Scientist: The target is a bacterial cobalamin adenosyltransferase, possibly just one domain of it. What is the site like?

Colleague: It combines helical surfaces with glycine-rich loops, offering both hydrophobic side chains and exposed backbone.

Scientist: Here is the target sequence: MTLEVAEKAVRAAQAKAKALGSPITVTVVDEAGRLVLCARGDGTGIFTPDTSRAKAVAAVAFKKPTRDLAPLVSQGGFWALVPSVLQGQVLPTLGGTPIVRGGAVIGGIGCGGATGEQDQECSDAGAAAVT

And here is the starting minibinder: SLAESIEYVREVYDETPDREAAAEELVRYLEENNPVFAELSPAEQRRFIRGMLGYLDREGVTPDEAFEGVSDPAELVHVLAIMALGYERALRQ

Co-folded model of the target and the binder:
């Protein structure tokens, strides 16, 4: 994951958010879940940098869009405990998408501050722009 | 609903200055109304709620500001964990 790729992904997620009419915070992490770029949208909640990052990390850790993980959280047990056990580092709710190049997960993008469905649309758009 | 839970947290926070009483009521409420919170142990439930109340008081943040943009019961619990960790770190300094 490079800064140039992360910037392109962020711009695409922000363009989707603008089309949806909702500001978002967007975070890109690398394949190890290390922070590369966070862009907090104006008027987004004060913890959206934290929640967007945790969604990006979830997508990398499980190599799945968080839309595929969110139903597992609803079933309870281990998945519902992930946020507390991992000290807020992982959030498997709507708004995270892995960034895949050459069949490998090179990082993840997370979005927060809108509805869960809108967050997921934005993270999907960001990932698609750099795949 | 999630919006009703956030409103109730705000009401208890504003109306219950005895923070131990506020914590007991919010643990009871969220255990009944947030299925993700209900999965936590009783010790983690109390830790998260006491940490939230302490964070809000110390930082001067309102519940509405803290939960802005929260769209899922699990995300609410995640924000509780963030606040509890932040408060605990502040106490160690």
């Amino acid at each position: 994951m490079t800064l140039e790729v992360a910037e392109k992904a962020v711009r695409a997620a922000q363009a989707k958010a603008k089309a949806l009419g909702s500001p978002i915070t967007v975070t890109v992490v690398d394949e190890a879940g290390r922070l590369v770029l966070c862009a907090r949208g104006d008027g987004t909640g004060i913890f959206t940098p934290d929640t967007s990052r945790a969604k990006a990390v979830a997508a990398v850790a499980f190599k799945k869009p968080t839309r595929d993980l969110a139903p597992l959280v609803s079933q309870g047990g281990f998945w519902a405990l992930v946020p507390s056990v991992l000290q807020g580092q992982v959030l498997p709710t709507l708004g995270g998408t892995p960034i895949v190049r050459g069949g490998a997960v090179i990082g993840g993008i997370g979005c927060g501050g809108a509805t869960g469905e809108q967050d997921q649309e934005c993270s999907d758009a960001g990932a698609a722009a750099v795949t | 609903s999630l919006a009703e839970s956030i409103e109730y947290v705000r009401e208890v926070y504003d109306e219950t200055p005895d923070r131990e009483a506020a914590a007991e009521e919010l643990v009871r409420y969220l255990e009944e109304n947030n299925p993700v919170f209900a999965e936590l142990s009783p010790a983690e439930q109390r830790r998260f709620i006491r940490g939230m109340l302490g964070y809000l008081d110390r930082e001067g943040v309102t519940p509405d500001e803290a939960f802005e943009g929260v769209s899922d019961p699990a995300e609410l619990v995640h924000v509780l964990a963030i606040m509890a960790l932040g408060y605990e770190r502040a106490l160690r300094q």

What are we judging it on?

Colleague: Every structure is computed, and each change in binding reflects how a prediction model rates that variant's interface, with nothing measured. Each step alters the binder and is compared with the running best.

Scientist: What happens with lysine in place of Glu68?

Colleague: Predicted affinity rises. In this binder loop, glutamate rests against the target's Gly45. Lysine keeps that contact and adds a hydrogen bond to the backbone of the target's Gly43. A long, positive side chain plausibly suits the loop's exposed carbonyls better than an acid does. Lys68 joins the running best.

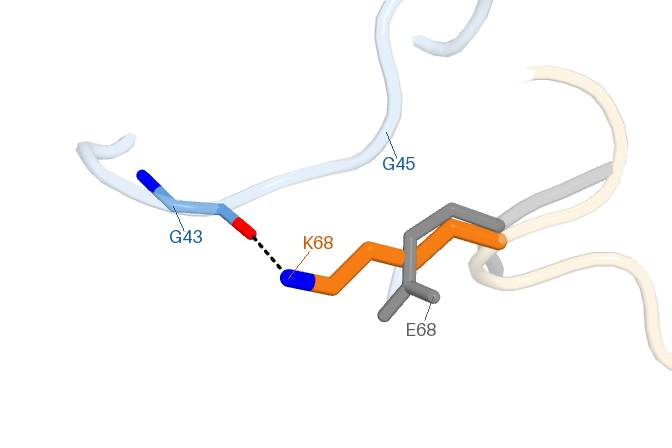
Lysine in place of Glu68 near target Gly43 and Gly45, with the old side chain gray, the new one orange and target residues blue. In every panel, a dashed line is a polar contact in that particular model; some don't hold up in repeat predictions, and the text doesn't count them.

Scientist: And isoleucine in place of Glu44?

Colleague: That is far inferior by the score, so Glu44 stays. The glutamate, in helix 4, has no steady target contact, yet with isoleucine the model cannot place the binder with confidence. The contacts don't explain the loss.

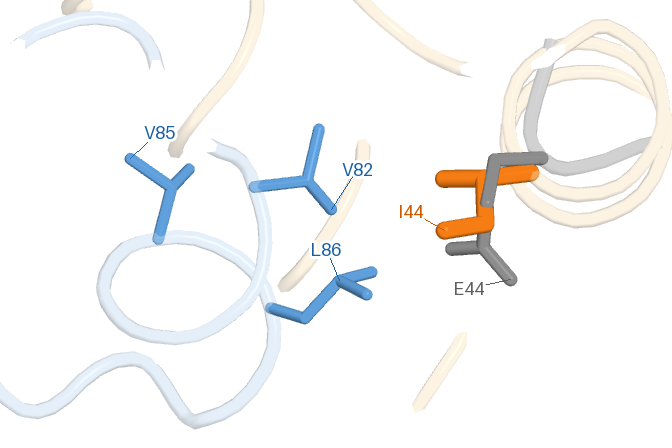
Isoleucine in place of Glu44, with target Val82, Val85 and Leu86.

Scientist: What about isoleucine in place of Val9?

Colleague: Predicted affinity holds level, and Val9 stays. Neither residue at this helix 1 position keeps in contact with the target, so the extra carbon seems to matter little.

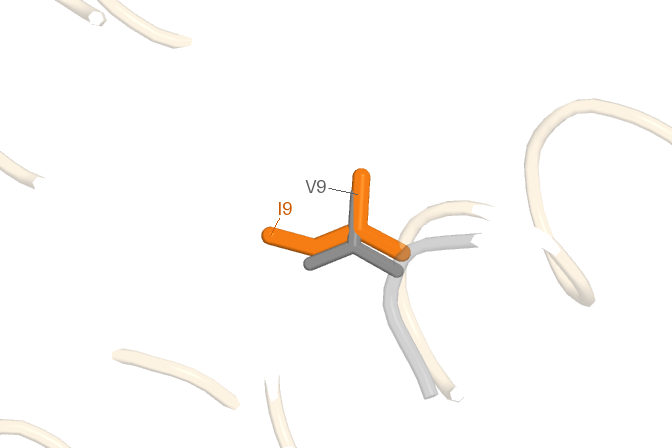
Isoleucine in place of Val9, with no target residue close enough to draw.

Scientist: How does alanine in place of Glu39 fare?

Colleague: The swap is computed to be neutral and isn't kept. In the running best, this helix 3 glutamate only grazes the target's Gly76, and alanine just brushes the target's Ala80. There is apparently little to lose.

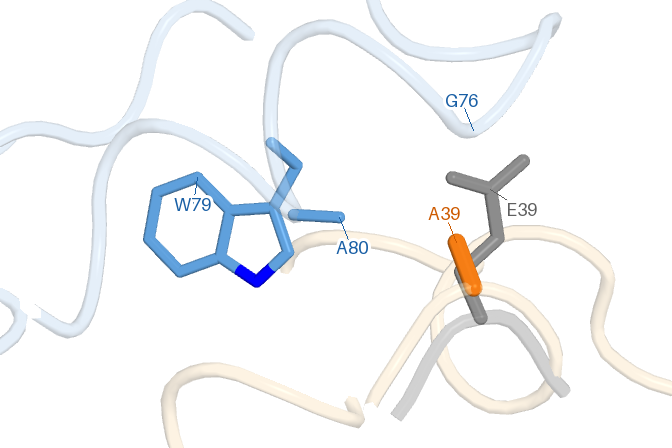
Alanine in place of Glu39, with target Gly76, Trp79 and Ala80.

Scientist: Suppose the step is glutamine in place of Glu39, with arginine in place of Lys68?

Colleague: The pair ties by the score, and neither carries forward. Gln39 settles against the target's Gly76 and hydrogen-bonds to the Gly77 backbone beside it. Arg68 still meets the target's Gly45 but lacks the Gly43 bond. The gain and loss may cancel, or positive charge at 68 may matter more than that particular bond.

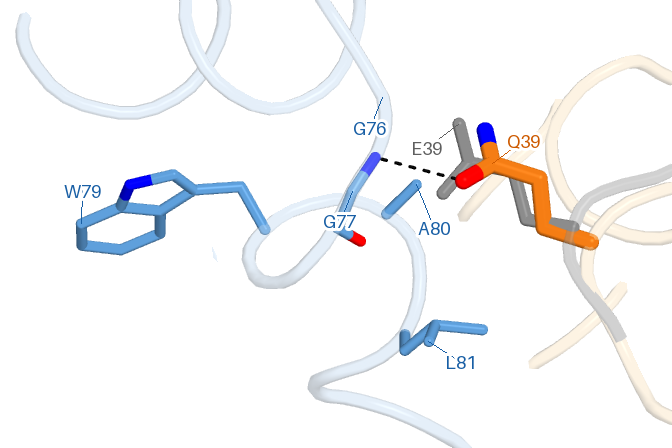
Glutamine in place of Glu39, with target Gly76, Gly77, Trp79, Ala80 and Leu81.

Scientist: And tyrosine in place of Phe48, with glutamate in place of Lys68?

Colleague: Predicted affinity falls, so both are dropped. In helix 4, Tyr48 hydrogen-bonds to the target's Ser84, where phenylalanine has no steady contact in the running best. Glu68 still touches the target's Gly45 but gives up the Gly43 bond. Undoing the earlier lysine swap is a likely cause, though tyrosine's own effect isn't isolated.

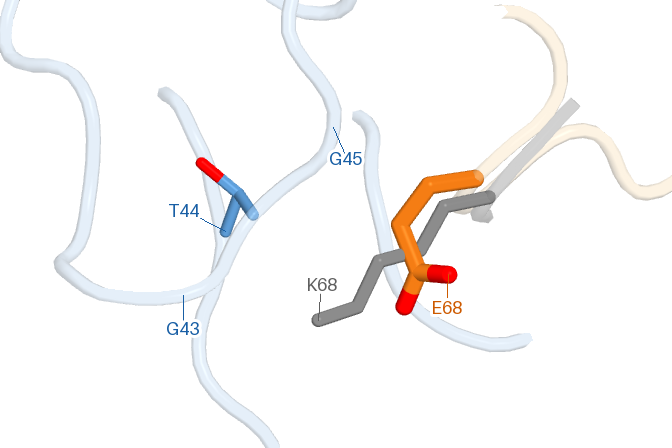
Glutamate in place of Lys68, with target Gly43, Thr44 and Gly45.

Scientist: What does isoleucine in place of Ala66 do?

Colleague: It is computed to be strongly unfavorable, and Ala66 remains. Both residues lie against the target's Phe47 from helix 5, so the contacts alone give no reason. My inference is that a bulky, branched side chain crowds a spot where a methyl group fits.

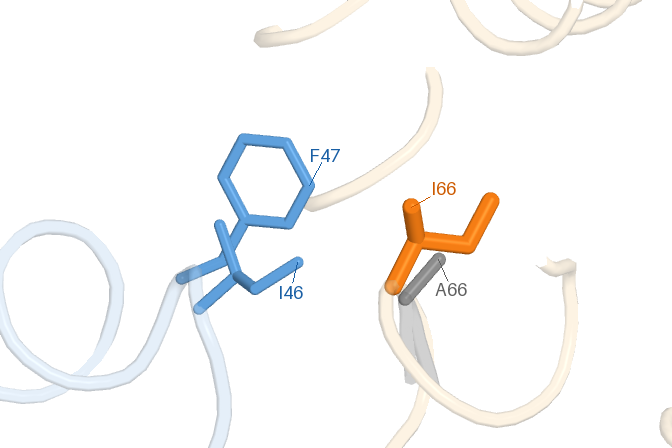
Isoleucine in place of Ala66, with target Ile46 and Phe47.

Scientist: How about proline in place of His78?

Colleague: Predicted affinity falls sharply, so the swap is discarded. From helix 6, histidine touches the target's Thr51, Gly88 and Leu91 and hydrogen-bonds to the Gly88 backbone. Proline loses Thr51 and that bond, and may distort the helix. The binder's Ser71 also loses its bond to the target's Gly116. New contacts elsewhere, including a salt bridge from binder Glu75 to target Lys55, don't compensate.

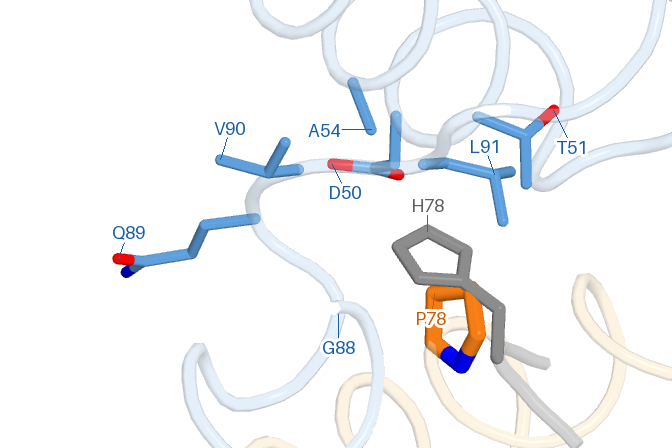
Proline in place of His78, with target residues including Thr51, Gly88 and Leu91.

Scientist: What of leucine in place of Glu44, together with proline in place of Glu75?

Colleague: This variant is far inferior by the score and is set aside. Glu44 has no steady partner, while Glu75, in helix 6, leans on the target's Leu91. With both replaced, no reliable binding arrangement emerges. The result echoes isoleucine at 44, but proline could also disturb its helix, so I can't divide the blame.

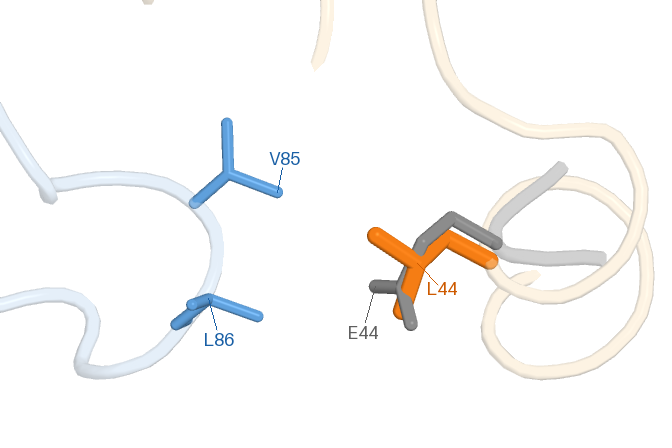
Leucine in place of Glu44, laid onto the earlier design's pose, with target Val85 and Leu86.

Scientist: And alanine in place of Met83?

Colleague: Predicted affinity is about unchanged, and Met83 stays. Methionine reaches from helix 6 to the target's Phe47, which alanine only skims. Other binder residues surround that ring, which may make this contact dispensable.

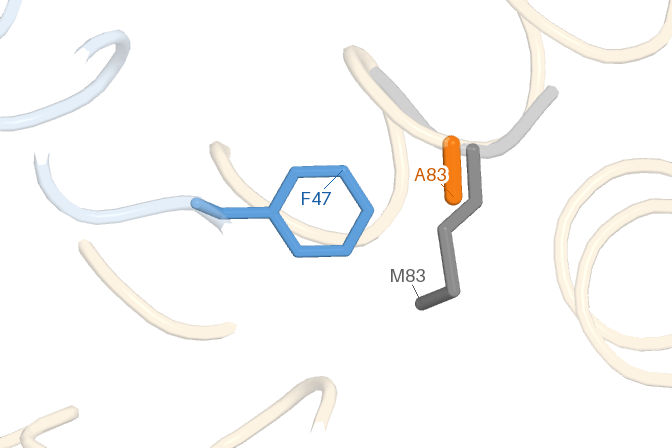
Alanine in place of Met83, with target Phe47.

Scientist: What happens with tryptophan in place of His78?

Colleague: The swap is computed to be highly unfavorable, so histidine remains. Tryptophan keeps the bond to the target's Gly88 and the Leu91 contact, and spreads onto the target's Ala54, Pro83, Gln89 and Val90. Like proline, though, it loses Thr51. That suggests histidine's size and fit matter more than the hydrogen bond alone or the area covered.

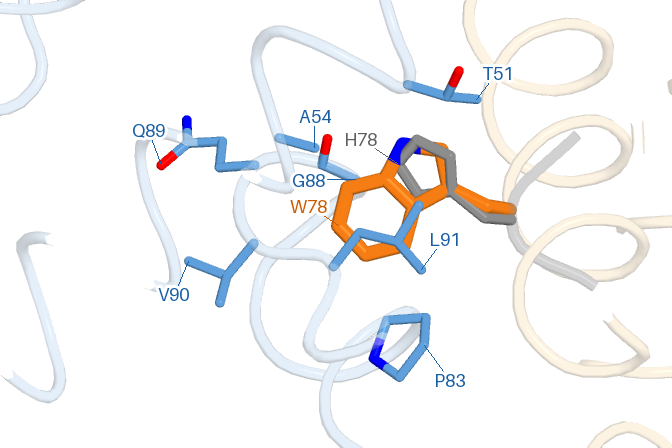
Tryptophan in place of His78, with target residues including Thr51, Ala54, Pro83, Gly88 and Leu91.

Scientist: What about glutamate in place of Arg28, plus alanine in place of Glu39?

Colleague: The score sees no real difference, and neither is kept. Position 28, in helix 2, has no steady target contact with either charge. Ala39 trades a glancing touch on the target's Gly76 for similar ones on Ala80 and Leu81. The binder's Glu44 gains a hydrogen bond to the target's Ser84, without evident benefit.

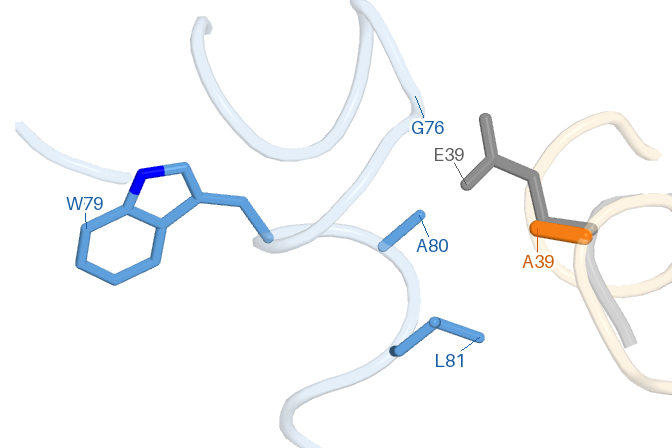
Alanine in place of Glu39, with target Gly76, Trp79, Ala80 and Leu81.

Scientist: And glycine in place of Ser1, with leucine in place of Phe48?

Colleague: The pair is superior by the score, and both enter the running best. Position 1 stays free of steady target contact, while Leu48, unlike the phenylalanine, lightly touches the target's Ser84. Binder Leu40 now meets target Leu81, and binder Ala81 meets target Ser84. The smaller residue at 48 may let the surfaces settle together, but neither swap is tested alone.

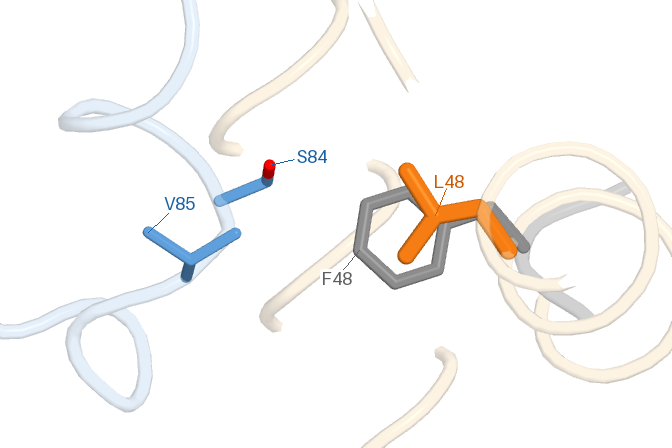
Leucine in place of Phe48, with target Ser84 and Val85.

Scientist: How does glutamate in place of Leu40 fare?

Colleague: Predicted affinity falls, and Leu40 stays. Both side chains reach from a binder loop to the target's Leu81, and glutamate adds a hydrogen bond to the target's Ser84. That bond probably doesn't repay the cost of putting a charge against a hydrophobic neighbor.

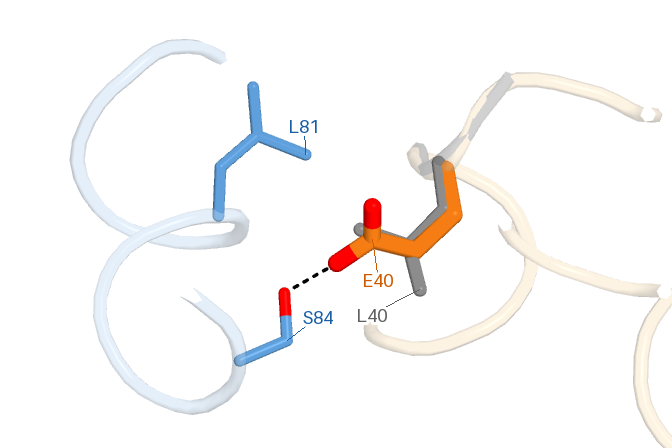
Glutamate in place of Leu40, with target Leu81 and Ser84.

Scientist: And threonine in place of Ala74?

Colleague: It is computed to be unfavorable and isn't kept. In helix 6, alanine lightly touches the target's Val73, Pro83, Leu91 and Thr93, whereas threonine presses on Val73 alone. Binder Leu40, Glu75 and Ala81 lose their packing on target Leu81, Leu91 and Ser84, respectively, although other contacts form. The branched side chain may nudge the helix out of position.

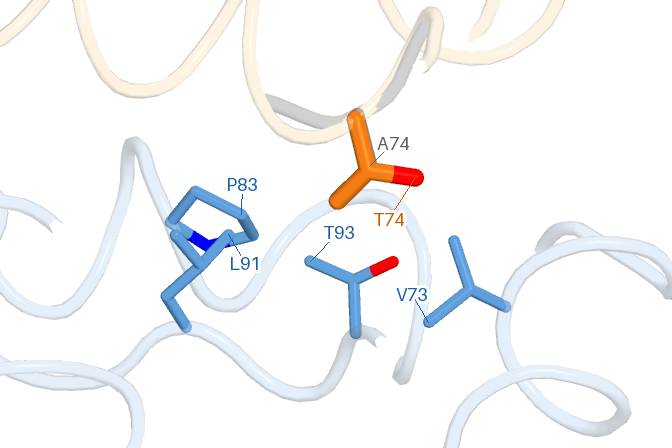
Threonine in place of Ala74, with target Val73, Pro83, Leu91 and Thr93.

Scientist: What does isoleucine in place of Ala81 do?

Colleague: Predicted affinity rises, and Ile81 joins the running best. From helix 6, alanine reaches only the target's Ser84, while isoleucine also covers Pro83 and Gln87, apparently filling spare room. Binder Glu44 gains a bond to target Ser84, and binder His78 shifts from target Pro83 to Asp50. Binder Leu40 and Glu75 lose their contacts with target leucines.

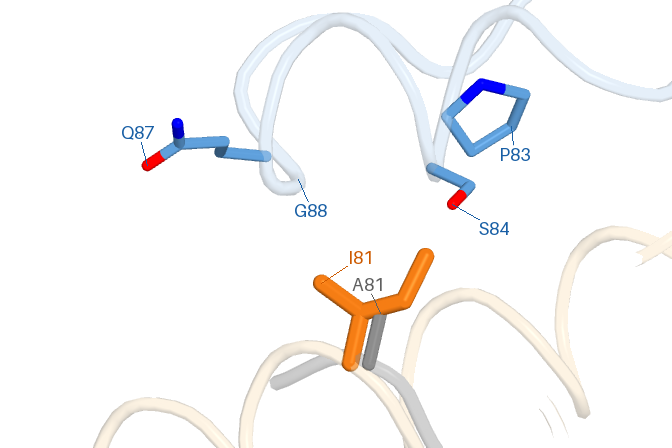
Isoleucine in place of Ala81, with target Pro83, Ser84, Gln87 and Gly88.

Scientist: What about asparagine in place of Leu85?

Colleague: The swap is computed to be neutral, so Leu85 stays. Leucine, further along helix 6, lies against the target's Gln87, and asparagine scarcely reaches it. That contact seems to contribute little.

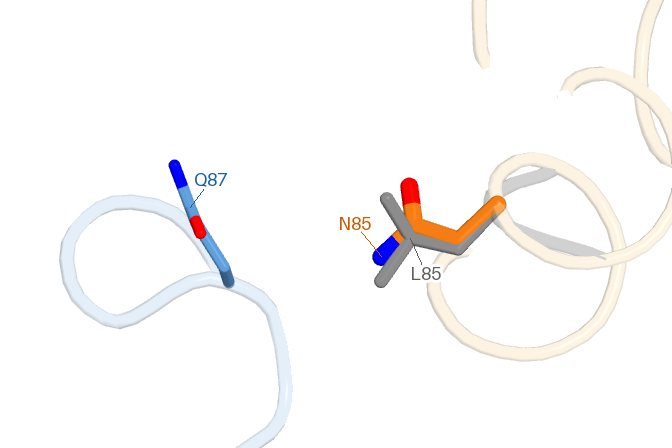
Asparagine in place of Leu85, with target Gln87.

Scientist: And phenylalanine in place of Tyr55?

Colleague: The two are level by the score, and Tyr55 stays. Either ring rests on the target's Phe47 from helix 4, so the hydroxyl appears unnecessary. Binder Glu75 regains its contact with target Leu91, to no clear effect.

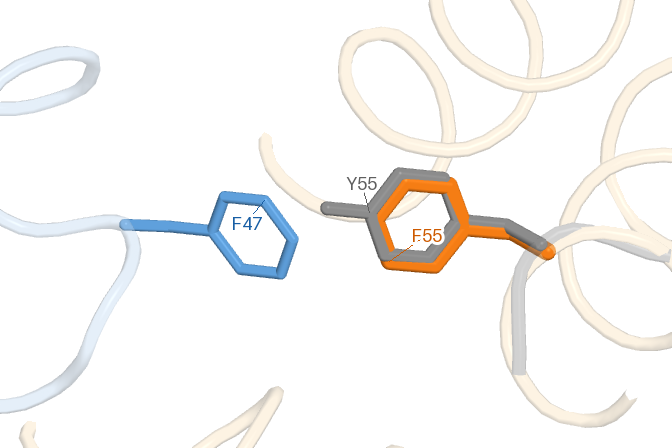
Phenylalanine in place of Tyr55, with target Phe47.

Scientist: Which design is best overall?

Colleague: The one carrying Gly1, Leu48, Lys68 and Ile81. It is far superior to the start by the score, and its predicted interface is confident.

Its sequence is: GLAESIEYVREVYDETPDREAAAEELVRYLEENNPVFAELSPAEQRRLIRGMLGYLDREGVTPDEAFKGVSDPAELVHVLIIMALGYERALRQ

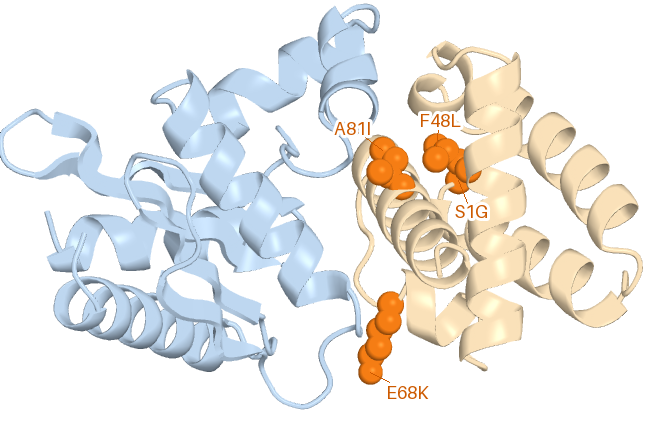
The whole final complex, with the target pale blue, the binder pale orange and side chains that differ from the start as orange spheres.

Scientist: So what does this target want from a binder?

Colleague: The predictions favor a hydrophobic cradle for the target's Phe47, formed here by binder Tyr55, Ala66, Val79, Ile82 and Met83. Position 66 does better small, while 55 accepts phenylalanine and 83 accepts alanine. They favor histidine at binder 78, fitted against target Thr51 and Leu91 and bonded to the Gly88 backbone. They also favor isoleucine at binder 81 against target Pro83, Ser84 and Gln87, and lysine at binder 68 beside target Gly43. Leucine at 48 is favored too, though only tested alongside Gly1.

Binder positions 9, 28, 39 and 85 tolerate the swaps tried. The predictions argue against branched residues at 66 and 74, an acid at 40 or 68, isoleucine and perhaps leucine at 44, and proline or tryptophan at 78. An added hydrogen bond or a broader contact is no guarantee of higher predicted affinity, since the side chain must also suit its space and its neighbors.